# Single-residue variants of a minibinder against a DUF2591 protein

The starting design was a 90-residue minibinder set against a DUF2591 domain-containing protein from Burkholderiales. All structures and changes in binding described here were computed, and none was measured in the laboratory.

Target sequence: MNVADLEGPLLDYWVARAAQLPKPRVDDGFCWIEEPACDGDPAGALEAAFAPSTDWTHGGPFIERALICIGYSDAHAWGAGPTGEAPQFRAYGATPLVAAMRFYVANRFGSEVPDEDQPAAD

Starting design: QSLADRVRRQLRAQGVEVDERQFARLIRYLRRRIAARGATDTSKLTLVVRVADVDGDDDDGDYYRITAYAYLPSGALVVLRFYVPRPPAQ

Co-folded model of the target and the binder:
């Protein structure tokens, strides 16, 4: 599957894979991440929806830490790419977050990721 | 009406009672995530709670999977899944 075609929970899933977050899976229209166990909690007792491609509080830290350059491109879409003296957009999206998260994924895995034939079970 | 009262009411409407320790944990996590989004007055959010039964395999017990959707007035959405032991049928 082309990274340029990733959107929604599937894009969020591959961001989680790229960031090595614990046990990402897609189900019920969300990408879910296992939260760390608290005192007395069994492992896996809590999951939270992870939506870096649509939620700035999820996606913003990735942009900041990875130093992702974002701008509005000549193609009338948001572009994302590495920092530099001039923008060199390597990924695009309808929103800044989609563009940035596609760049984040492509920077880790290249332009393609495996097709997901089955949802992650655990 | 408090966030806890609203969650408990929706759980009871679905025939679910959660022991007080587990319920307090659920409410603590939910409040923390809502507060992280800057919401100080939970009376104005829209709350939806869904329950699914999860049957355990072999040595695993059965659980309720409780999914809480909190729609903040800002348009932000907080979603948590919480697994609690399911008591034996009454």
């Amino acid at each position: 599957m082309n990274v340029a075609d990733l959107e929604g929970p599937l894009l969020d899933y591959w961001v989680a894979r790229a960031a090595q977050l614990p046990k990402p899976r897609v189900d019920d229209g969300f990408c879910w991440i296992e939260e760390p166990a608290c005192d007395g909690d069994p492992a896996g007792a809590l999951e939270a929806a992870f939506a870096p491609s649509t939620d700035w509080t999820h996606g913003g830290p990735f942009i900041e830490r990875a130093l992702i350059c974002i701008g509005y491109s000549d193609a009338h879409a948001w572009g994302a790419g590495p920092t530099g003296e001039a923008p060199q957009f390597r990924a695009y999206g309808a929103t800044p977050l989609v563009a940035a998260m596609r760049f984040y994924v492509a920077n880790r895995f290249g332009s393609e990721v495996p097709d997901e034939d089955q949802p992650a079970a655990d | 009406q408090s966030l806890a009262d609203r969650v408990r009411r929706q759980l009871r409407a679905q025939g679910v009672e959660v022991d007080e320790r587990q319920f307090a944990r659920l409410i603590r996590y939910l409040r923390r995530r809502i507060a992280a989004r800057g919401a100080t007055d939970t009376s104005k959010l829209t709350l939806v709670v869904r329950v699914a039964d999860v049957d355990g395999d072999d040595d695993d017990g059965d659980y309720y999977r409780i999914t809480a959707y909190a729609y903040l007035p800002s348009g932000a959405l907080v979603v948590l899944r919480f697994y609690v032991p399911r008591p034996p049928a009454q």

The binder's third strand ran alongside a target strand, with backbone hydrogen bonds from binder Val79, Arg81 and Tyr83 to target Ala49, Glu47 and Ala45, respectively. Binder side chains around this pairing covered target Phe30, Trp32, Leu46 and Ala48. The binder's second helix faced acidic loops, where its Arg25, Arg33 and Arg37 formed salt bridges with target Asp41, Glu35 and Asp55.

(1) R81Y replaced a third-strand arginine that formed salt bridges with target Asp27, Asp28 and Glu47, lay against Trp32 and sat near the target's like-charged Arg25. Predicted binding was diminished, and the starting design was retained. Tyr81 kept the backbone bond and the Trp32 contact, touched Glu47 and hydrogen-bonded to Asp27. A neutral ring probably could not replace a positive charge among these carboxylates.

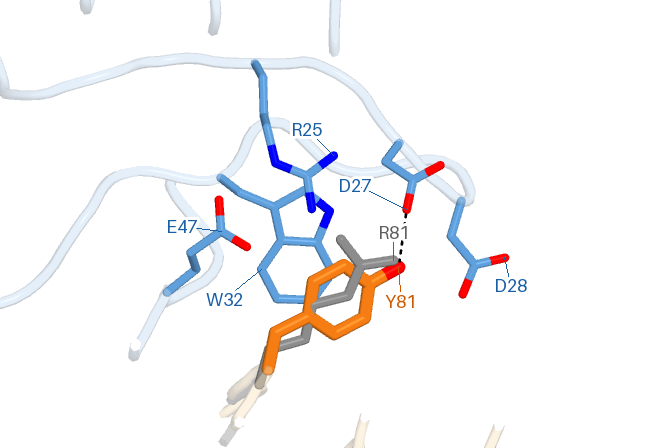
R81Y is shown with target Arg25, Asp27, Asp28, Trp32 and Glu47, with the old side chain in gray, the new one in orange and target residues in blue. Here and below, any dashes link polar atoms that lie close in one sampled model; some don't hold up in repeat predictions, and the text doesn't count them.

(2) V79P altered the valine that rested on target Phe30, Trp32 and Ala49 and paired with the Ala49 backbone. The edit strongly disfavored binding in the prediction and was dropped. Pro79 showed the same contacts, including a backbone bond, so these did not explain the large loss. Proline lacks an amide hydrogen and restricts the backbone, which may have strained the paired strand.

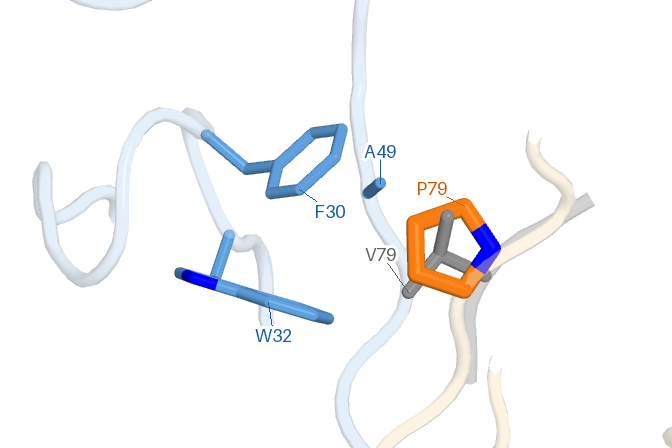
V79P is shown with target Phe30, Trp32 and Ala49.

(3) R65H changed a second-strand arginine that only grazed target Asp28. Predicted target engagement was reduced relative to the starting design. His65 made no lasting contact with the target, and binder Arg81 lost its salt bridge to target Glu47, while binder Arg37 shifted from target Thr57 to His58. The arginine may have contributed through longer-range attraction to this acidic patch.

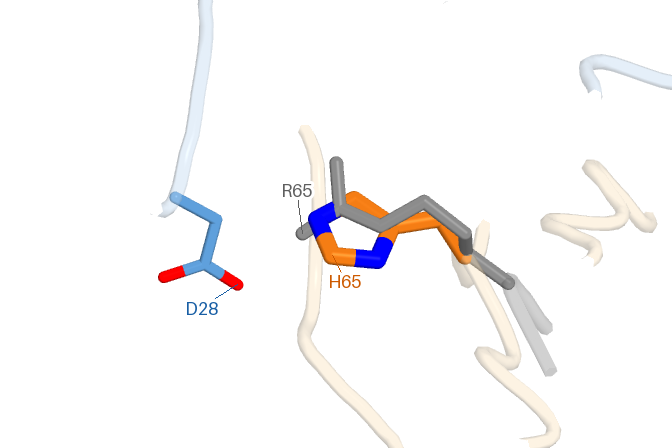
R65H is shown beside target Asp28.

(4) Binder Tyr83, edited in Y83V, lay against target Ala45 and Glu47 and hydrogen-bonded to the latter. Introducing valine decreased predicted affinity. Val83 preserved the packing and backbone bond with Ala45 but no longer reached Glu47, which suggested that the length and hydroxyl group of tyrosine added something to the strand pairing.

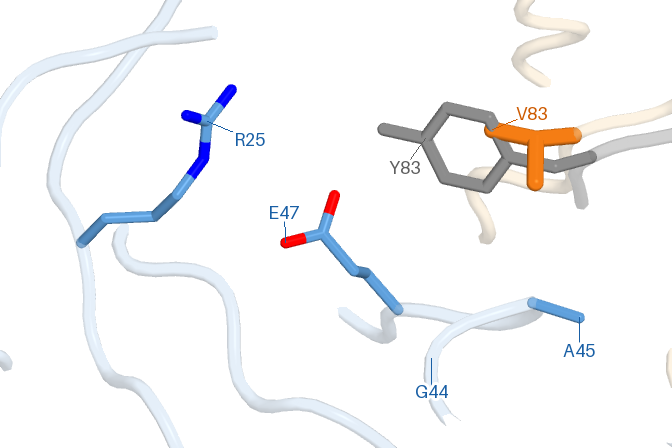
Y83V is shown with target Arg25, Gly44, Ala45 and Glu47.

(5) R65N placed a small, neutral amide at the binder position where arginine had marginal contact with target Asp28. Computed binding was weaker, leaving the starting design as the best so far. Like histidine, Asn65 had no steady partner on the target, and the bridge from binder Arg81 to target Glu47 again disappeared. Both variants pointed to an indirect or electrostatic role for Arg65.

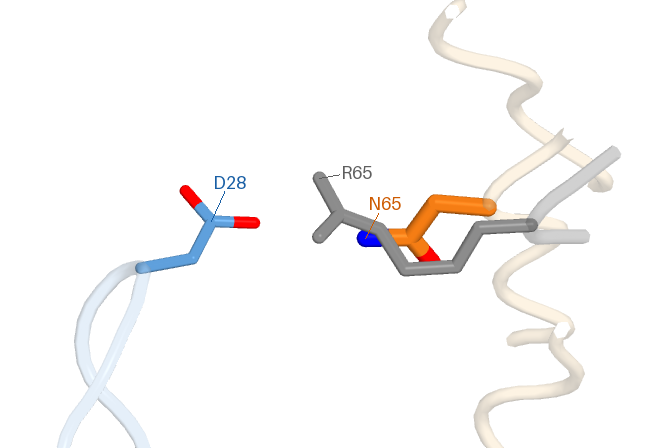
R65N is shown beside target Asp28.

(6) Y69F removed the hydroxyl from a second-strand tyrosine that leaned on target Phe30. The edit had an essentially neutral influence on predicted binding and was not carried forward. Phe69 still met Phe30, and binder Arg33 added packing against target Glu35. The ring alone appeared sufficient for this contact.

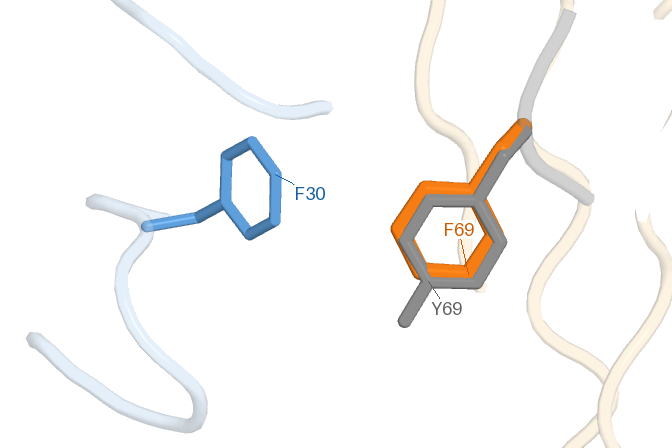
Y69F is shown next to target Phe30.

(7) L80M exchanged a third-strand leucine in contact with target Leu46 and Ala48. Modelled engagement was comparable to that of the starting design, which was kept. Met80 touched the same residues, so this nonpolar patch seemed to accept either a branched or a straight side chain of similar size.

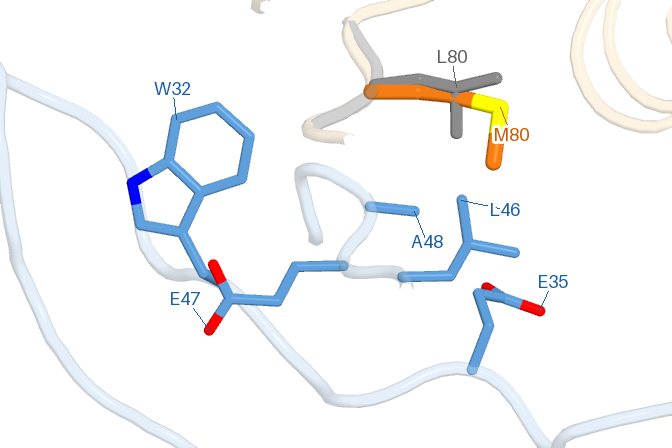
L80M is shown with target Trp32, Glu35, Leu46, Glu47 and Ala48.

(8) F82L replaced a third-strand phenylalanine that made only glancing contact with target Ala45 and Leu46. Introducing it increased predicted affinity, and this variant became the best design so far. Leu82 settled against Leu46. In the binder's helix, Arg21 and Gln22 now reached target Pro42, and Arg21 bonded to the backbone of target Gly40, while Tyr29 left target Cys38. The smaller aliphatic side chain may have fitted Leu46 better and let the helix approach the loop.

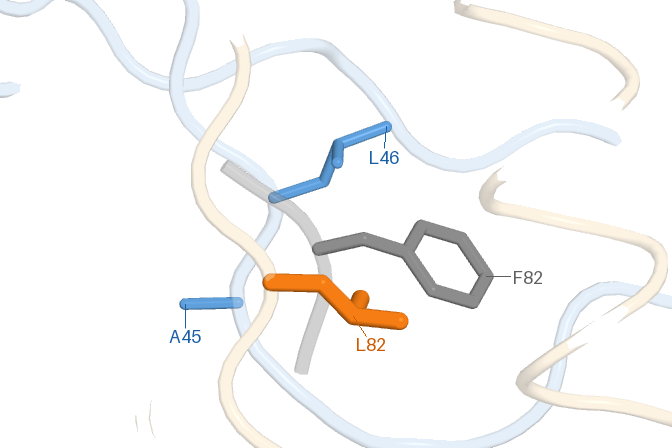
F82L is shown with target Ala45 and Leu46.

(9) R37N, made in the design carrying F82L, shortened a helix arginine that formed a salt bridge with target Asp55 and lay against Thr57. Predicted binding was largely unaffected, and the edit was set aside. Asn37 only brushed those residues, and binder Arg21 lost its bond to target Gly40. The salt bridge apparently gave little net benefit, as is common when charged groups can interact with water instead.

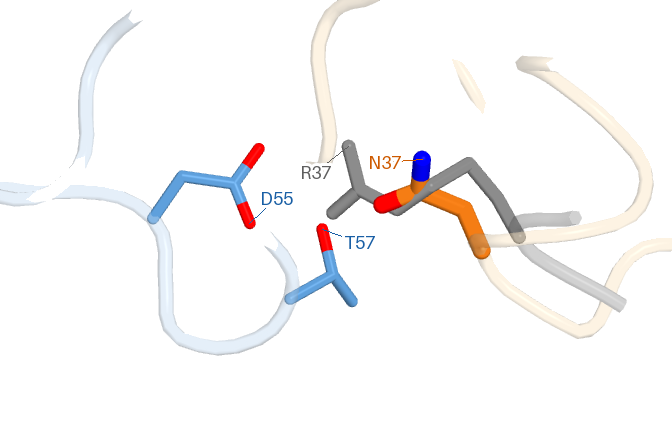
R37N is shown with target Asp55 and Thr57.

(10) R21L removed the helix arginine that bonded to the backbone of target Gly40 and rested on Pro42. The edit neither favored nor disfavored computed binding appreciably, and it was not adopted. Leu21 lacked the hydrogen bond and scarcely reached Pro42. The Arg21 contacts that had accompanied F82L were therefore unlikely to be the main source of that gain.

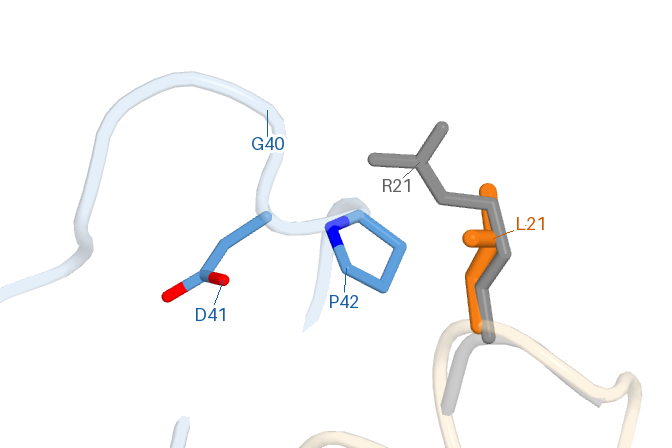
R21L is shown with target Gly40, Asp41 and Pro42.

(11) L82Q put a polar amide in place of the binder leucine that sat against target Leu46. Predicted engagement fell below that of the best design so far, and leucine was retained. Gln82 still touched Leu46, but binder Arg21 and Gln22 lost their contacts with the target loop at Gly40 and Pro42. An amide was probably a poorer partner for the nonpolar Leu46. Together with phenylalanine, it suggested that this position preferred both moderate size and hydrophobic character.

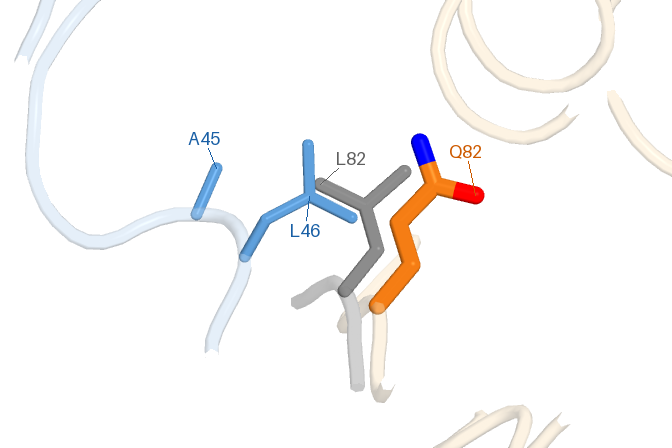
L82Q is shown with target Ala45 and Leu46.

(12) V79M lengthened the binder side chain that contacted target Phe30, Trp32 and Ala49. Introducing methionine lowered predicted affinity, so valine stayed. Met79 kept those contacts and the backbone bond, and binder Tyr83 gained a hydrogen bond to target Arg25, leaving no evident cause in the contacts. Since proline had also fared worse, the compact, beta-branched shape of valine, which suits strands, may have mattered here.

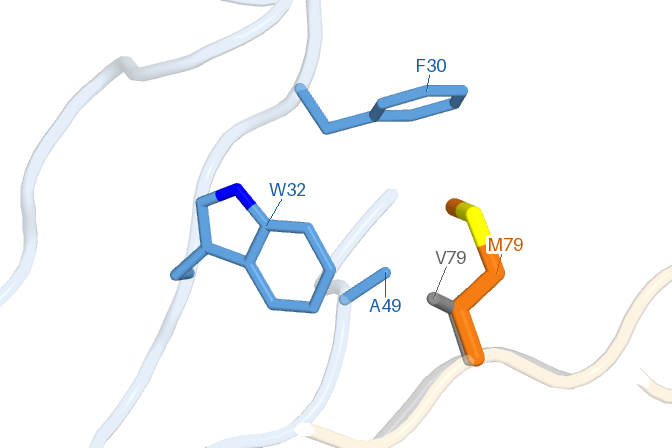
V79M is shown with target Phe30, Trp32 and Ala49.

(13) R37H substituted histidine for the helix arginine that paired with target Asp55 and touched Thr57. Predicted binding was enhanced, making F82L/R37H the best design so far. His37 packed against and hydrogen-bonded to both residues, and binder Tyr83 gained a bond to target Arg25. Given that arginine and asparagine had performed alike, the benefit probably came from the fit of a rigid polar ring and owed little to charge.

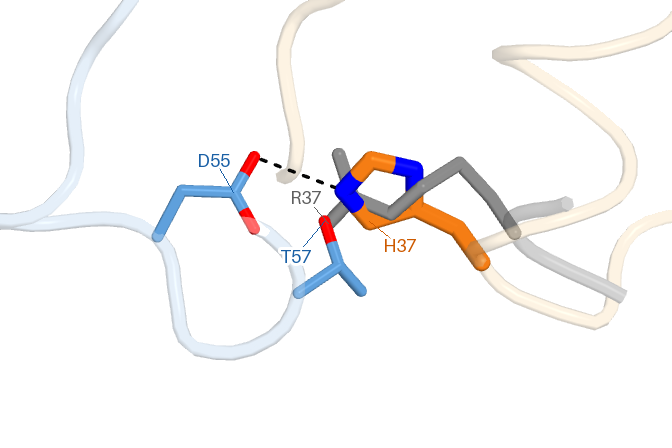
R37H is shown with target Asp55 and Thr57.

(14) Y29F took the hydroxyl from a helix tyrosine that, in this design, lay against target Glu35 and Leu46 and bonded to the backbone of Pro36. Its influence on modelled binding was about neutral, and tyrosine was kept. Phe29 retained the packing without the hydrogen bond, while binder Arg25 gained a bond to the backbone of target Glu35. Either the ring supplied most of the interaction or the new bond offset the lost one.

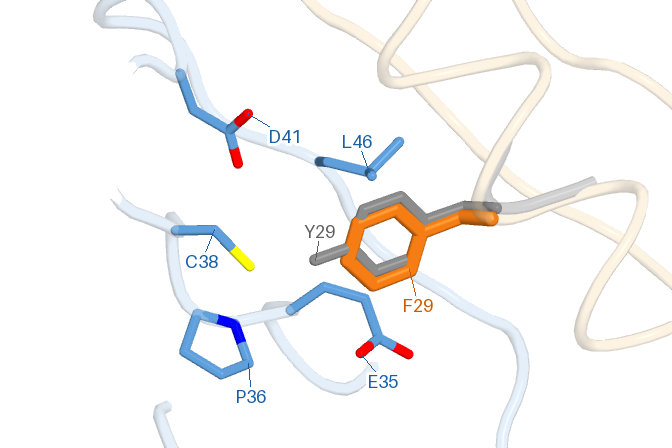
Y29F is shown with target Glu35, Pro36, Cys38, Asp41 and Leu46.

(15) L77M changed a third-strand leucine that helped cover target Phe30. Predicted engagement was similar to that of the best design so far, which remained in place. Met77 maintained the contact, although binder Arg25 no longer lay against target Leu46. As at binder position 80, either nonpolar side chain seemed adequate.

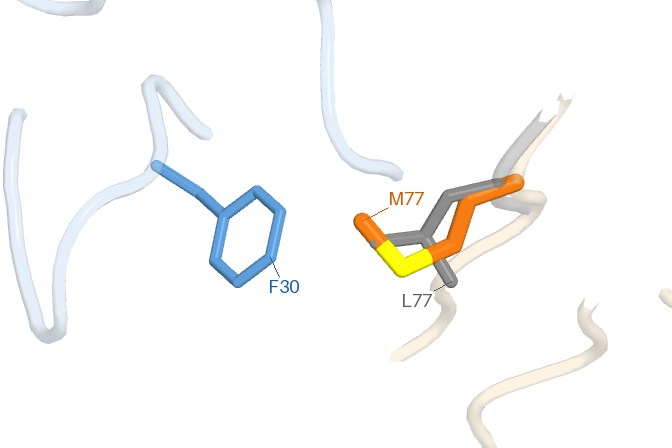
L77M is shown next to target Phe30.

(16) L26F enlarged a helix leucine that was only just in reach of target Leu46. Introducing phenylalanine left predicted affinity about unchanged, and the edit was not retained. Phe26 and binder Leu80 both gained packing against Leu46, whereas binder Tyr69 lost contact with target Phe30. The gains and the loss may have cancelled.

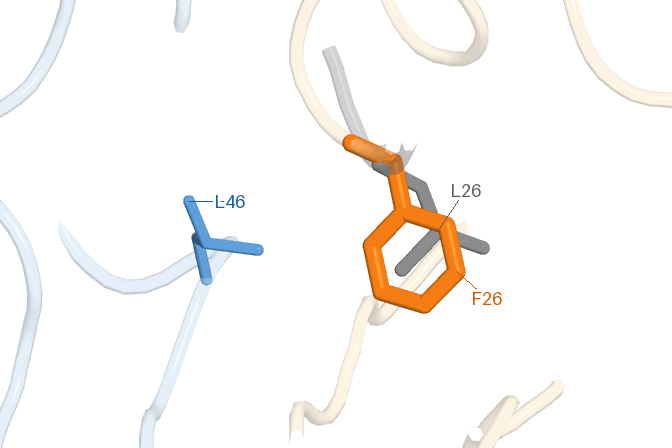
L26F is shown beside target Leu46.

(17) R33H replaced the helix arginine that formed a salt bridge with target Glu35. Computed binding was strengthened, and the edit was kept. His33 hydrogen-bonded to Glu35, and binder Arg81 added packing against target Glu47. As at position 37, a shorter and less flexible side chain may have engaged the carboxylate at a lower cost in mobility.

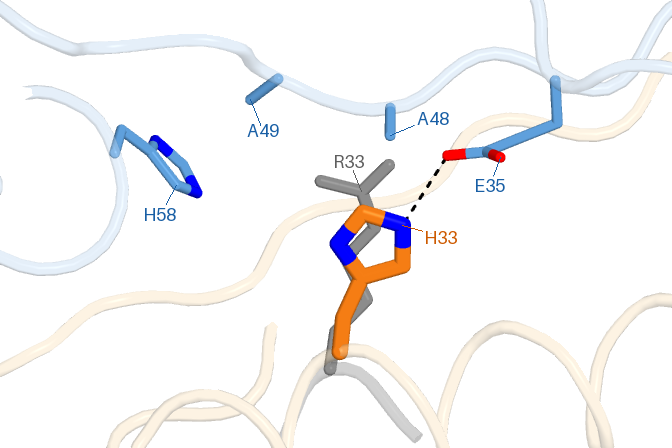
R33H is shown with target Glu35, Ala48, Ala49 and His58.

The best design overall was R33H/R37H/F82L. It was predicted to bind far better than the starting design, and its interface was modelled with confidence.

Final design: QSLADRVRRQLRAQGVEVDERQFARLIRYLRRHIAAHGATDTSKLTLVVRVADVDGDDDDGDYYRITAYAYLPSGALVVLRLYVPRPPAQ

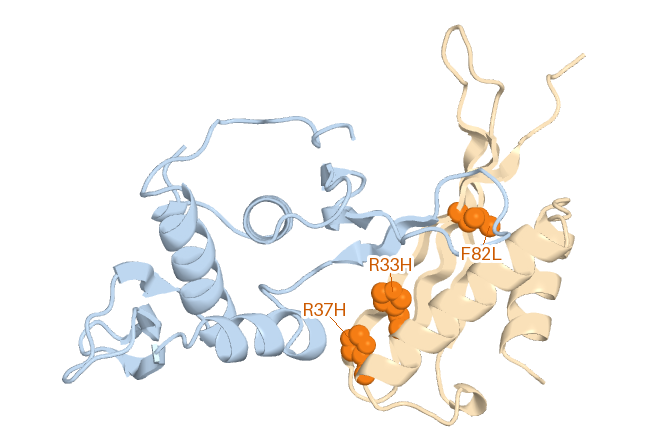
The final complex is shown with the target in pale blue, the binder in pale orange and the side chains of R33H/R37H/F82L as orange spheres.

Overall, the predictions favored a binder strand paired with the target backbone from Ala45 to Ala49. Along that strand, they preferred a compact valine at position 79 over target Phe30 and Trp32, an arginine at 81 near target Asp27 and Glu47, a leucine at 82 against target Leu46, and a tyrosine at 83 long enough to reach Glu47. Arginine was also preferred at binder position 65, despite little direct contact. On the helix, histidines at 33 and 37 were favored over arginines as partners for target Glu35 and for Asp55 and Thr57.

The predictions allowed latitude elsewhere in the binder: tyrosine or phenylalanine at 29 and 69, leucine or methionine at 77 and 80, leucine or phenylalanine at 26, and arginine or leucine at 21. They weighed most heavily against proline at 79, and also against methionine there, a bulky ring or polar amide at 82, a short side chain at 83, and loss of the positive charge at 65 or 81.